# Tuning an antibody against a DUF2283 protein

The target is a bacterial DUF2283 domain-containing protein, or possibly one domain of it. The site spans β-strands and loops, mixing acidic side chains with hydrophobic ones.

Target sequence: MKIEYDKEADALYIQLREAYVSDNIDIEEGITVDLDEKRHIVGIEVLDASKKLSLKDLVNITIENLPIEKVETSTV

Starting antibody Fv: VH: QLQLQESGPGLVKPSETLTLTCTVSGGSISSILVIWVWIRQPPGKGLEWIGHIRYDGSPVYNPSLKSRVTVSVDTSKNQFSLKLNSVAATDTALYYCARFIKFQSSIGFQIWGQGTLVTVSS VL: QSALTQPASVSGSPGQSITISCTGTSSDVVDIDKLSWYQQHPGKAPELMIYKVSTRPSGVSDRFSGSKSGNTASLTISGLQAEDEADYYCSSTDSDGTLVFGGGTKLTVL

A model of the two together, with the target as the first chain:
């Protein structure tokens, strides 16, 4: 999953999967869901993102109750 | 502040290859949102899309130019380039590079280079 | 020949409203819902005025508005001013990644 913010456009993109986007649906003003050819979600487009979200909160993303254990790194 | 600057020769002889480079400053060329675009404008005429490229090197070309055009990207130099083979007088134009934010909602060309004039003459 | 057709010129007097049209010649090639408008003053790069038919980017005057009807998009400039004298281009893209510009419209302020 990739999240990219473009400050020139004040636009946020949440890419859930790498797939070809063939369609989209506007959910509300400035929020669009991108779909593949089978109409499965690929990503979410957010316009005027700084007015809809606290951009400071994007620095701290917490995912609770994931069943995936922490991956140990050997960088010592 | 993100900026684009074209560089390359102002004069090219007929049948030779035109090479232009666009340097991206104040931001990264590596973006999933963006395509990097070449556009030209012959003197006194309209805008013509030449081709574009994503940071991963995936190009798309105008079908009318496809046989002569190559667009490439160098992420290590934060640059993308245009190569147009076998130029003729009709390729004389002002050449722009531009940044297109390619949501499916299509935000468009928010940032353009200043443009560079290329004259094809003997 | 462009897949987007614009009038070659339009004119208006200061304070008037004018409209510039942009018509898709084939709905198979041009998605009017993705249409954008650009203003170009002589010797300068184009500037984005409207995208997604009617959305105005930050910093663009609210005198500029966009609309569509069928396969025709329109740029309306209200309260016409001398600095609005420029060339105006519409542009769109399709799902194949093809980008298209209209032929351009010269706006003269009388």
């Amino acid at each position: 999953m990739k999240i990219e913010y473009d400050k020139e456009a004040d636009a946020l993109y949440i890419q859930l999967r790498e797939a070809y986007v063939s369609d989209n649906i506007d959910i509300e003003e400035g929020i669009t869901v991108d779909l593949d050819e089978k109409r499965h979600i690929v990503g979410i487009e957010v316009l005027d993102a700084s007015k809809k979200l606290s951009l400071k909160d994007l620095v701290n993303i917490t995912i609770e109750n994931l069943p995936i254990e922490k991956v140990e790194t050997s960088t010592v | 502040q993100l900026q684009l600057q074209e560089s390359g020769p102002g004069l090219v002889k007929p049948s030779e290859t035109l090479t232009l480079t666009c340097t991206v400053s104040g931001g990264s060329i590596s973006s999933i949102l963006v395509i990097w675009v070449w556009i030209r404008q012959p003197p006194g005429k309209g805008l013509e899309w030449i081709g574009h490229i994503r940071y991963d090197g995936s190009p798309v070309y105008n079908p009318s130019l496809k046989s002569r055009v190559t667009v490439s990207v160098d992420t290590s130099k934060n640059q993308f380039s245009l190569k147009l083979n076998s130029v003729a007088a009709t390729d004389t134009a002002l050449y722009y590079c531009a940044r297109f934010i390619k949501f499916q909602s299509s935000i468009g060309f928010q940032i353009w280079g200043q443009g560079t004039l290329v004259t094809v003459s003997s | 020949q462009s897949a987007l057709t614009q009038p070659a010129s339009v004119s208006g007097s200061p304070g008037q409203s004018i409209t510039i049209s942009c018509t898709g010649t084939s709905s198979d090639v041009v998605d009017i819902d993705k249409l954008s408008w650009y203003q170009q003053h002589p010797g300068k790069a184009p500037e984005l005025m409207i995208y997604k038919v009617s959305t105005r980017p930050s910093g663009v005057s609210d005198r500029f508005s966009g609309s569509k009807s069928g396969n025709t998009a329109s740029l309306t400039i209200s309260g016409l001013q001398a600095e609005d004298e420029a060339d105006y281009y519409c542009s769109s893209t399709d799902s194949d990644g093809t980008l298209v510009f209209g032929g351009g419209t010269k706006l003269t302020v009388l």

Binder residues are marked HC (heavy chain) or LC (light chain), and unmarked residues are the target's. Numbering runs sequentially along each chain. Each trial alters the best design so far, called the reference. All structures and outcomes here are computed predictions, unverified by experiment.

## Trial 1

Problem: Is LC Ser95→Val expected to increase affinity for the target?

Solution: No; little change is expected. A backbone hydrogen bond to target Tyr20 gives way to a glancing contact, suggesting that this bond contributes little. Serine stays.

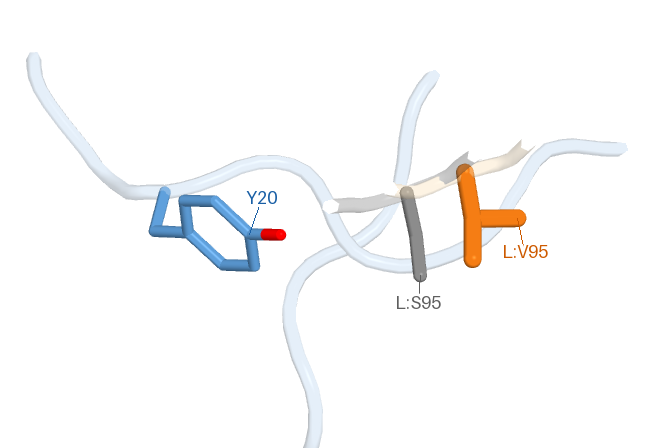
LC Ser95→Val beside target Tyr20, with the old side chain gray, the new one orange and the target blue. Here and below, any dashes link polar atoms that lie close in one sampled model; some don't hold up in repeat predictions, and the text doesn't count them.

## Trial 2

Problem: Does HC Leu33→Ile/Gln104→Ser/Phe109→His weaken the predicted interaction?

Solution: No, the modelled interaction tightens. HC Ile33 keeps target Tyr13 but releases Glu4. HC Ser104 gives up packing against Asp34 and adds a hydrogen bond to Glu45 alongside the existing backbone one. HC His109 meets Glu8 and Ala9, where phenylalanine had no lasting partner, while HC Gln110 leaves Ala9. No single change can be credited, and all three enter the reference.

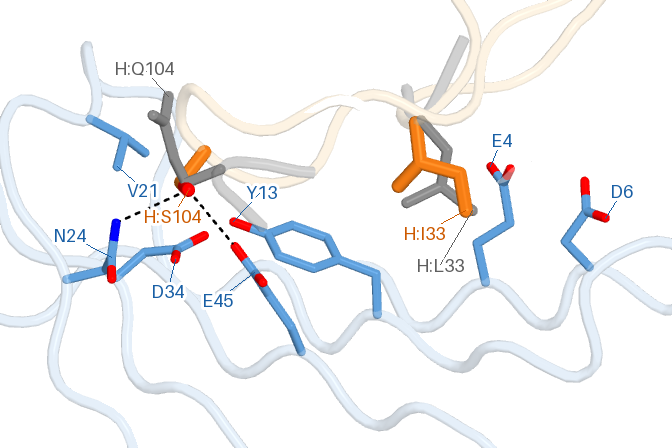
HC Leu33→Ile/Gln104→Ser among target residues including Glu4, Tyr13, Asp34 and Glu45.

## Trial 3

Problem: Can LC Ile32→Tyr be regarded as beneficial for engaging the target?

Solution: No, it is predicted to be inconsequential. Neither side chain settles against the target, so the added ring apparently has nothing to work on. Isoleucine stays.

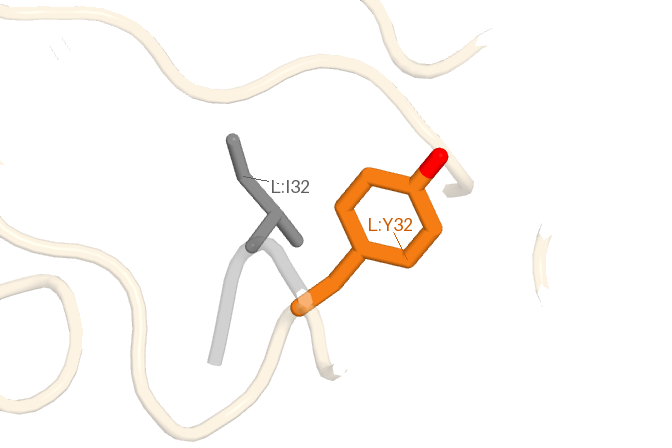
LC Ile32→Tyr, with no target residue close enough to draw.

## Trial 4

Problem: True or false: with HC Ser104→Asp/Ser105→Lys and LC Ser95→Met, predicted binding falls below the reference.

Solution: True, it is expected to bind less well. HC Asp104 bonds to target Asn24 but loses Val21 and the hydrogen bonds to Glu45, plausibly because carboxylates repel. HC Lys105 loses a faint contact with Asn24, and LC Met95 loses the bond to Tyr20. The set is dropped.

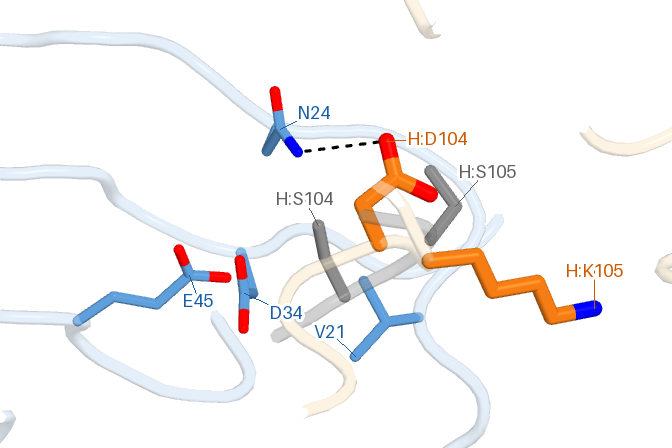
HC Ser104→Asp/Ser105→Lys near target Val21, Asn24, Asp34 and Glu45.

## Trial 5

Problem: Is HC Gly108→Ile expected to increase affinity?

Solution: Yes, an increase is expected. Glycine makes no stable contact, whereas isoleucine grazes target Ala11 and Leu47. It may extend the hydrophobic patch around HC Phe103, which touches both, or stiffen the CDR-H3 loop. The change is carried forward.

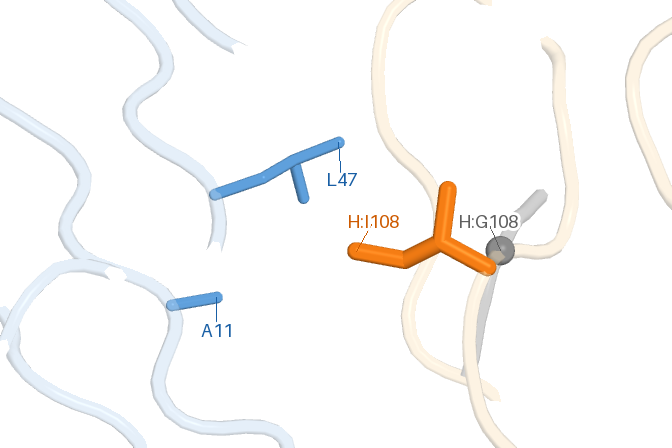
HC Gly108→Ile beside target Ala11 and Leu47.

## Trial 6

Problem: Does LC Thr55→Lys weaken the modelled interaction?

Solution: No, it is predicted to be essentially unaffected. Threonine has no lasting partner, while lysine forms a salt bridge with target Glu29, and LC Tyr51 gains contact with Leu47. The cost of stripping water from the charges may offset these gains. The reference stands.

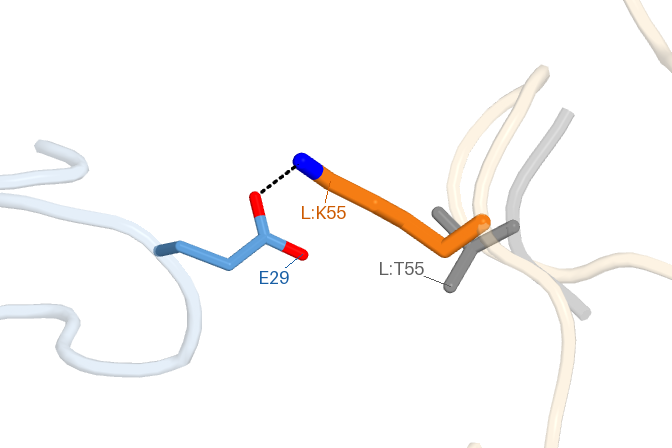
LC Thr55→Lys beside target Glu29.

## Trial 7

Problem: Can HC Phe103→Asn/Ser104→Gln with LC Asp96→Leu be regarded as beneficial?

Solution: No, it is predicted to be highly detrimental. HC Phe103 lies against target Ala11, Tyr13, Glu45 and Leu47, and the small, polar asparagine holds none of them. HC Gln104 loses Asn24 and Glu45, while LC position 96 remains unengaged. The binder shifts, bringing HC Ile108 onto Leu47 and taking HC Ile101 off Asp6. Lost CDR-H3 anchoring is the likely cause, and nothing is kept.

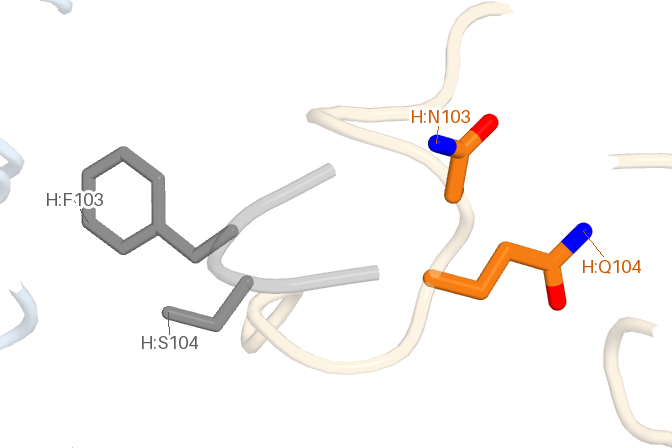
HC Phe103→Asn/Ser104→Gln, with the old binder overlaid on the new pose and no target residue near enough to draw.

## Trial 8

Problem: True or false: with HC Ile32→Asn/Arg99→Asn, the binder no longer matches the reference in predicted affinity.

Solution: True, computed binding is weaker. HC Asn32 keeps the backbone bond to target Glu4 and bonds to Gln15, but loses isoleucine's packing across Lys2, Glu4, Tyr13 and Gln15. HC Asn99, being uncharged, cannot keep the salt bridge to Asp6. HC Leu2 and HC Ile111 also leave Glu8. Both changes are discarded.

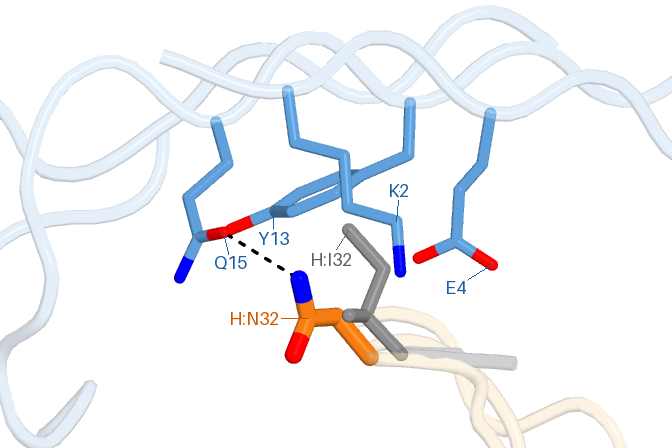
HC Ile32→Asn with target Lys2, Glu4, Tyr13 and Gln15.

## Trial 9

Problem: Is LC Val29→Gly/Thr98→Asn expected to raise affinity?

Solution: No; it is expected to stay about level. Neither position holds the target before or after, which probably explains the indifference. The reference is unchanged.

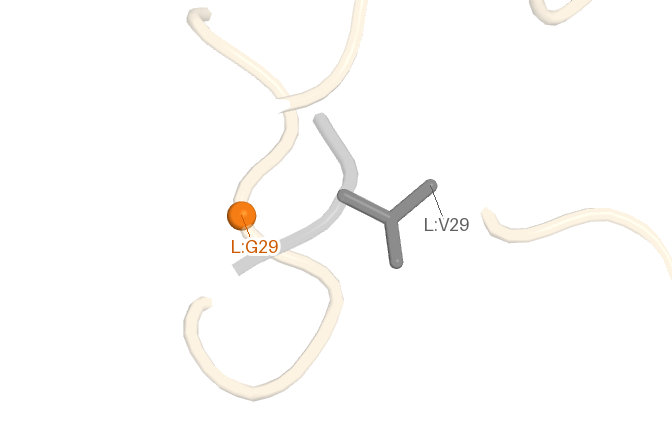
LC Val29→Gly, with the old binder overlaid on the new pose and no target residue within drawing range.

## Trial 10

Problem: Does HC Phe103→Arg weaken the predicted interaction?

Solution: Yes, the prediction is far weaker. The variant cannot be placed reliably on the target, so its contacts are unknown. A positive charge might seem suited to target Glu45, but probably fits poorly against Ala11, Tyr13 and Leu47, which the ring also covers. Phenylalanine stays.

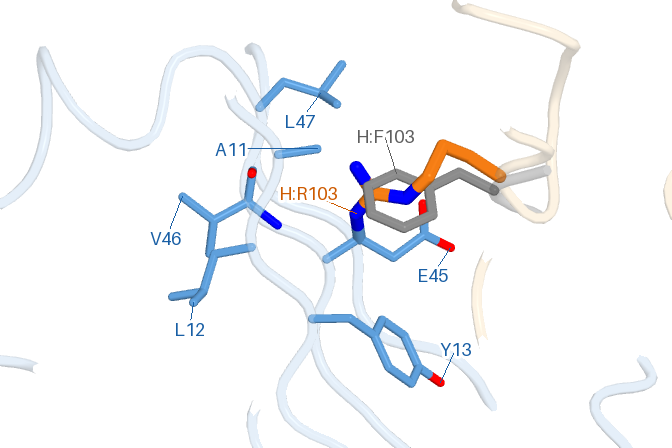
HC Phe103→Arg with target residues including Ala11, Tyr13, Glu45 and Leu47.

## Trial 11

Problem: Can HC Ser31→Tyr/Phe103→Lys/Ile108→Gly be considered beneficial for engagement?

Solution: No, it is computed to be very detrimental. In the reference, HC Ser31 hydrogen-bonds to target Glu4, and HC Phe103 covers the hydrophobic patch that HC Ile108 brushes. No trustworthy arrangement emerges for the variant. A charge at HC position 103 is again suspect, though the other changes may contribute. None is kept.

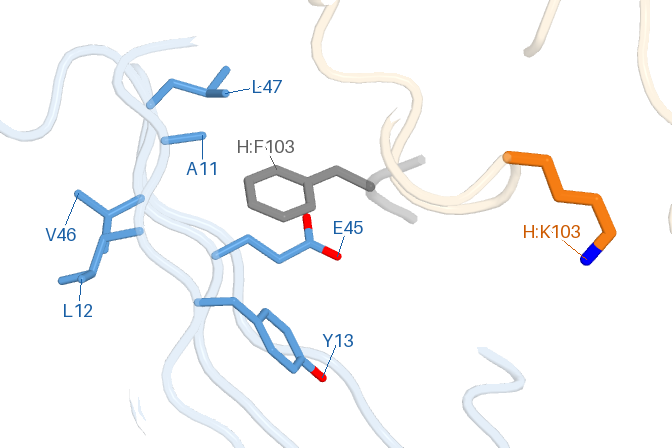
HC Phe103→Lys overlaid on the earlier pose, near target Ala11, Tyr13, Glu45 and Leu47.

## Trial 12

Problem: True or false: with HC Gln110→Ala and LC Thr55→Lys, predicted binding falls short of the reference.

Solution: False; it is now expected to bind better. LC Lys55 again gains the salt bridge to target Glu29. That change alone is neutral in trial 6, so HC Ala110 seems to matter, by itself or in combination. Contacts do not explain why, since neither glutamine nor alanine engages the target here. Both changes join the reference.

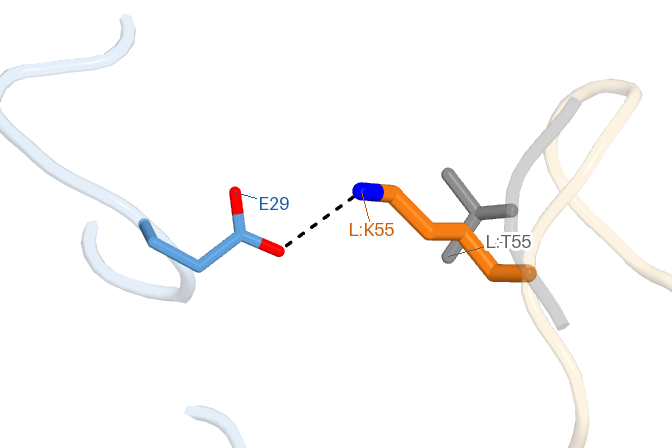
LC Thr55→Lys with target Glu29.

## Trial 13

Problem: Is HC Phe103→Tyr expected to increase affinity?

Solution: No; a large decrease is expected. Tyrosine keeps target Glu45 and Leu47 but trades Ala11 and Tyr13 for Thr32 and a hydrogen bond to the Gly30 backbone. HC Ser104 loses a bond to Glu45, and LC Ser95 its bond to Tyr20. Accommodating the hydroxyl seems to pull the ring from its seat. The change is rejected.

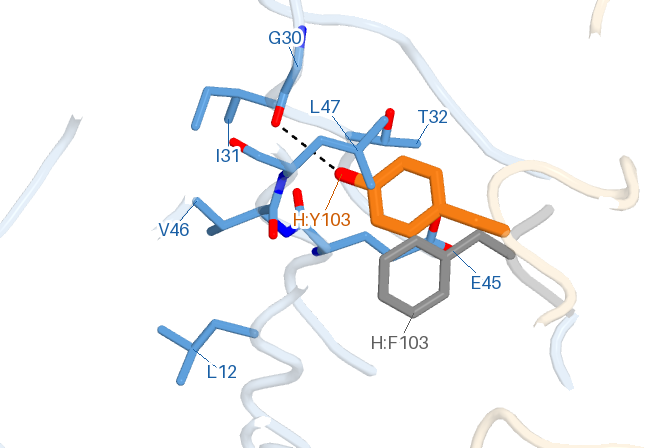
HC Phe103→Tyr near target Gly30, Thr32, Glu45 and Leu47.

## Trial 14

Problem: Does HC Phe103→Trp weaken the modelled interaction?

Solution: Yes, it is predicted to weaken it. Tryptophan retains phenylalanine's partners and adds target Leu12 and Val46, so lost contacts are not the explanation. The larger ring may crowd the site. Phenylalanine remains.

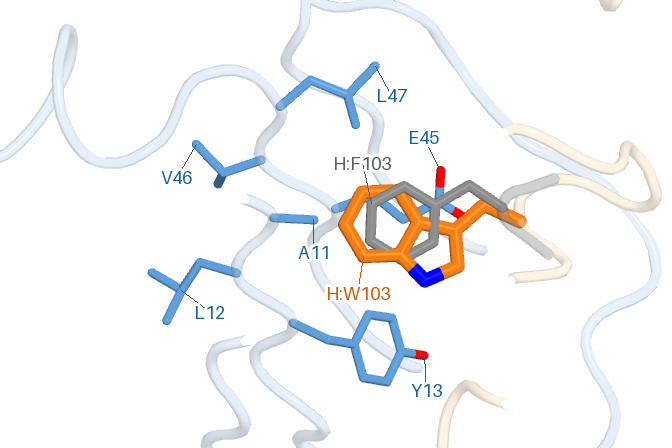
HC Phe103→Trp with target Ala11, Leu12, Tyr13, Glu45, Val46 and Leu47.

## Trial 15

Problem: Can HC Phe103→Ile/Ser104→Thr be regarded as beneficial?

Solution: No, the predicted harm is large. Of the ring's partners, HC Ile103 keeps only target Glu45. HC Thr104 rests against Asn24 and Thr32 but lacks serine's hydrogen bonds to Glu45. Adjacent side chains that branch near the backbone may distort the loop. Neither is adopted.

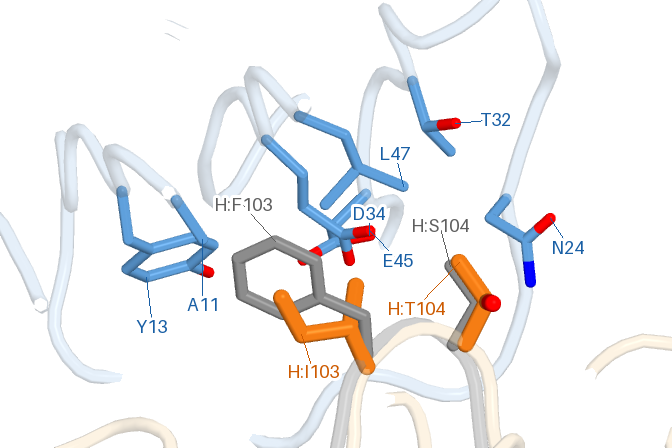
HC Phe103→Ile/Ser104→Thr among target residues including Tyr13, Asn24, Thr32 and Glu45.

## Trial 16

Problem: True or false: with HC Ile101→Val, the binder is expected to hold the target less well than the reference does.

Solution: False; predicted binding improves. Isoleucine leans on target Asp6, whereas valine, a carbon shorter, sits against Ala9. A small nonpolar partner plausibly suits it better than a carboxylate. Valine enters the reference.

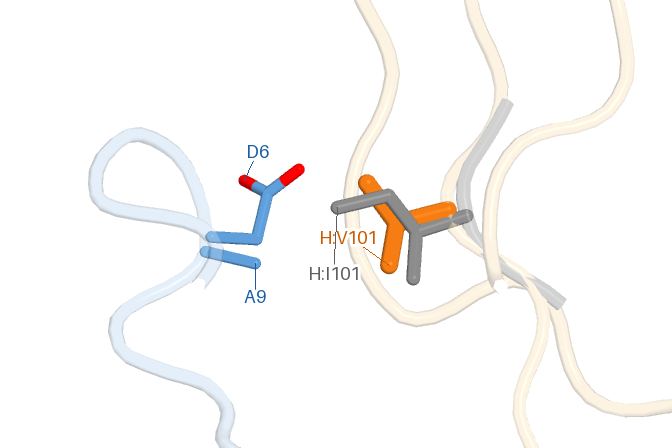
HC Ile101→Val beside target Asp6 and Ala9.

## Trial 17

Problem: Is HC Ile33→Leu/Arg99→His expected to raise affinity?

Solution: No; a steep decrease is expected. HC position 33 touches target Tyr13 either way, but HC His99, shorter than arginine and mostly neutral, loses the salt bridge to Asp6. That is the likelier cause and echoes trial 8, although neither trial isolates it. The reference stands.

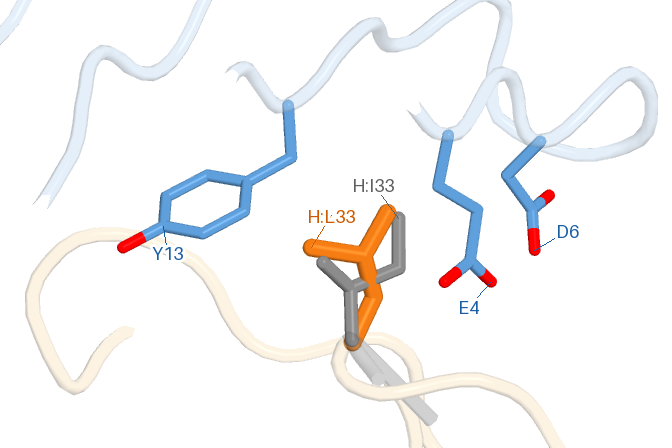
HC Ile33→Leu with target Glu4, Asp6 and Tyr13.

## Trial 18

Problem: Does HC Phe103→Leu/Ile111→Leu weaken the predicted interaction?

Solution: No, the computed interaction is essentially unaffected. HC Leu103 keeps only target Glu45, HC Leu111 loses Glu8, and HC Ile108 leaves Leu47, so the contacts do not account for this tolerance. Leucine may pass because, like phenylalanine, it is nonpolar, moderately sized and unbranched at the β-carbon. The changes are not carried forward.

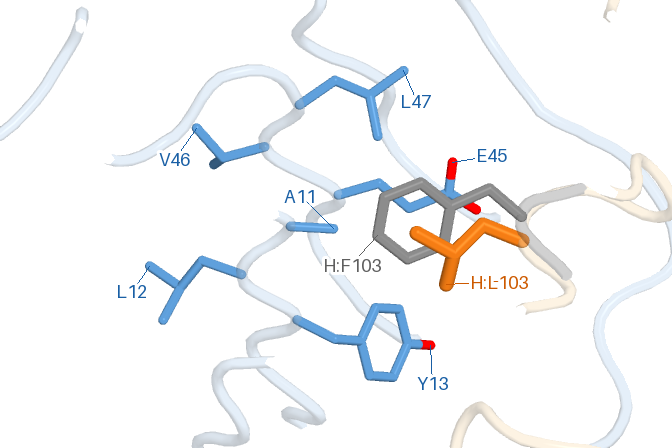
HC Phe103→Leu near target Ala11, Tyr13, Glu45 and Leu47.

## What the target asks of a binder

The best design carries HC Leu33→Ile/Ile101→Val/Gln104→Ser/Gly108→Ile/Phe109→His/Gln110→Ala and LC Thr55→Lys. It is predicted to be far better than the start, with moderate confidence in the modelled interface.

Final sequence: VH: QLQLQESGPGLVKPSETLTLTCTVSGGSISSIIVIWVWIRQPPGKGLEWIGHIRYDGSPVYNPSLKSRVTVSVDTSKNQFSLKLNSVAATDTALYYCARFVKFSSSIIHAIWGQGTLVTVSS VL: QSALTQPASVSGSPGQSITISCTGTSSDVVDIDKLSWYQQHPGKAPELMIYKVSKRPSGVSDRFSGSKSGNTASLTISGLQAEDEADYYCSSTDSDGTLVFGGGTKLTVL

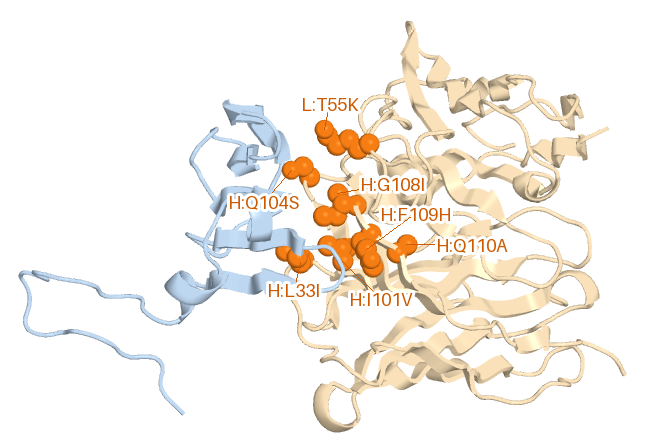
The final complex, with the target pale blue, the binder pale orange and side chains that differ from the start as orange spheres.

The predictions favor an interface carried by the heavy chain. At its center, HC Phe103 covers target Ala11, Tyr13, Glu45 and Leu47, with nonpolar HC Val101 on Ala9 and HC Ile108 on Ala9 and Leu47. Hydrophobic HC Ile32 and HC Ile33 add packing on Tyr13, and HC His109 meets the loop at Glu8 and Ala9.

For the target's acidic residues, the predictions favor positive charges and small hydrogen-bond donors: HC Arg99 for Asp6, HC Ser104 for Asp34 and Glu45, and HC Ser31 for Glu4. LC Lys55 pairs with Glu29, although a gain appears only alongside HC Ala110.

They disfavor charged, polar or oversized side chains at HC position 103, where only leucine, tried with another change, proves a tolerable substitute. They also disfavor combinations that remove HC Arg99 or break the hydrogen bonds between HC Ser104 and Glu45, even when new contacts form in exchange.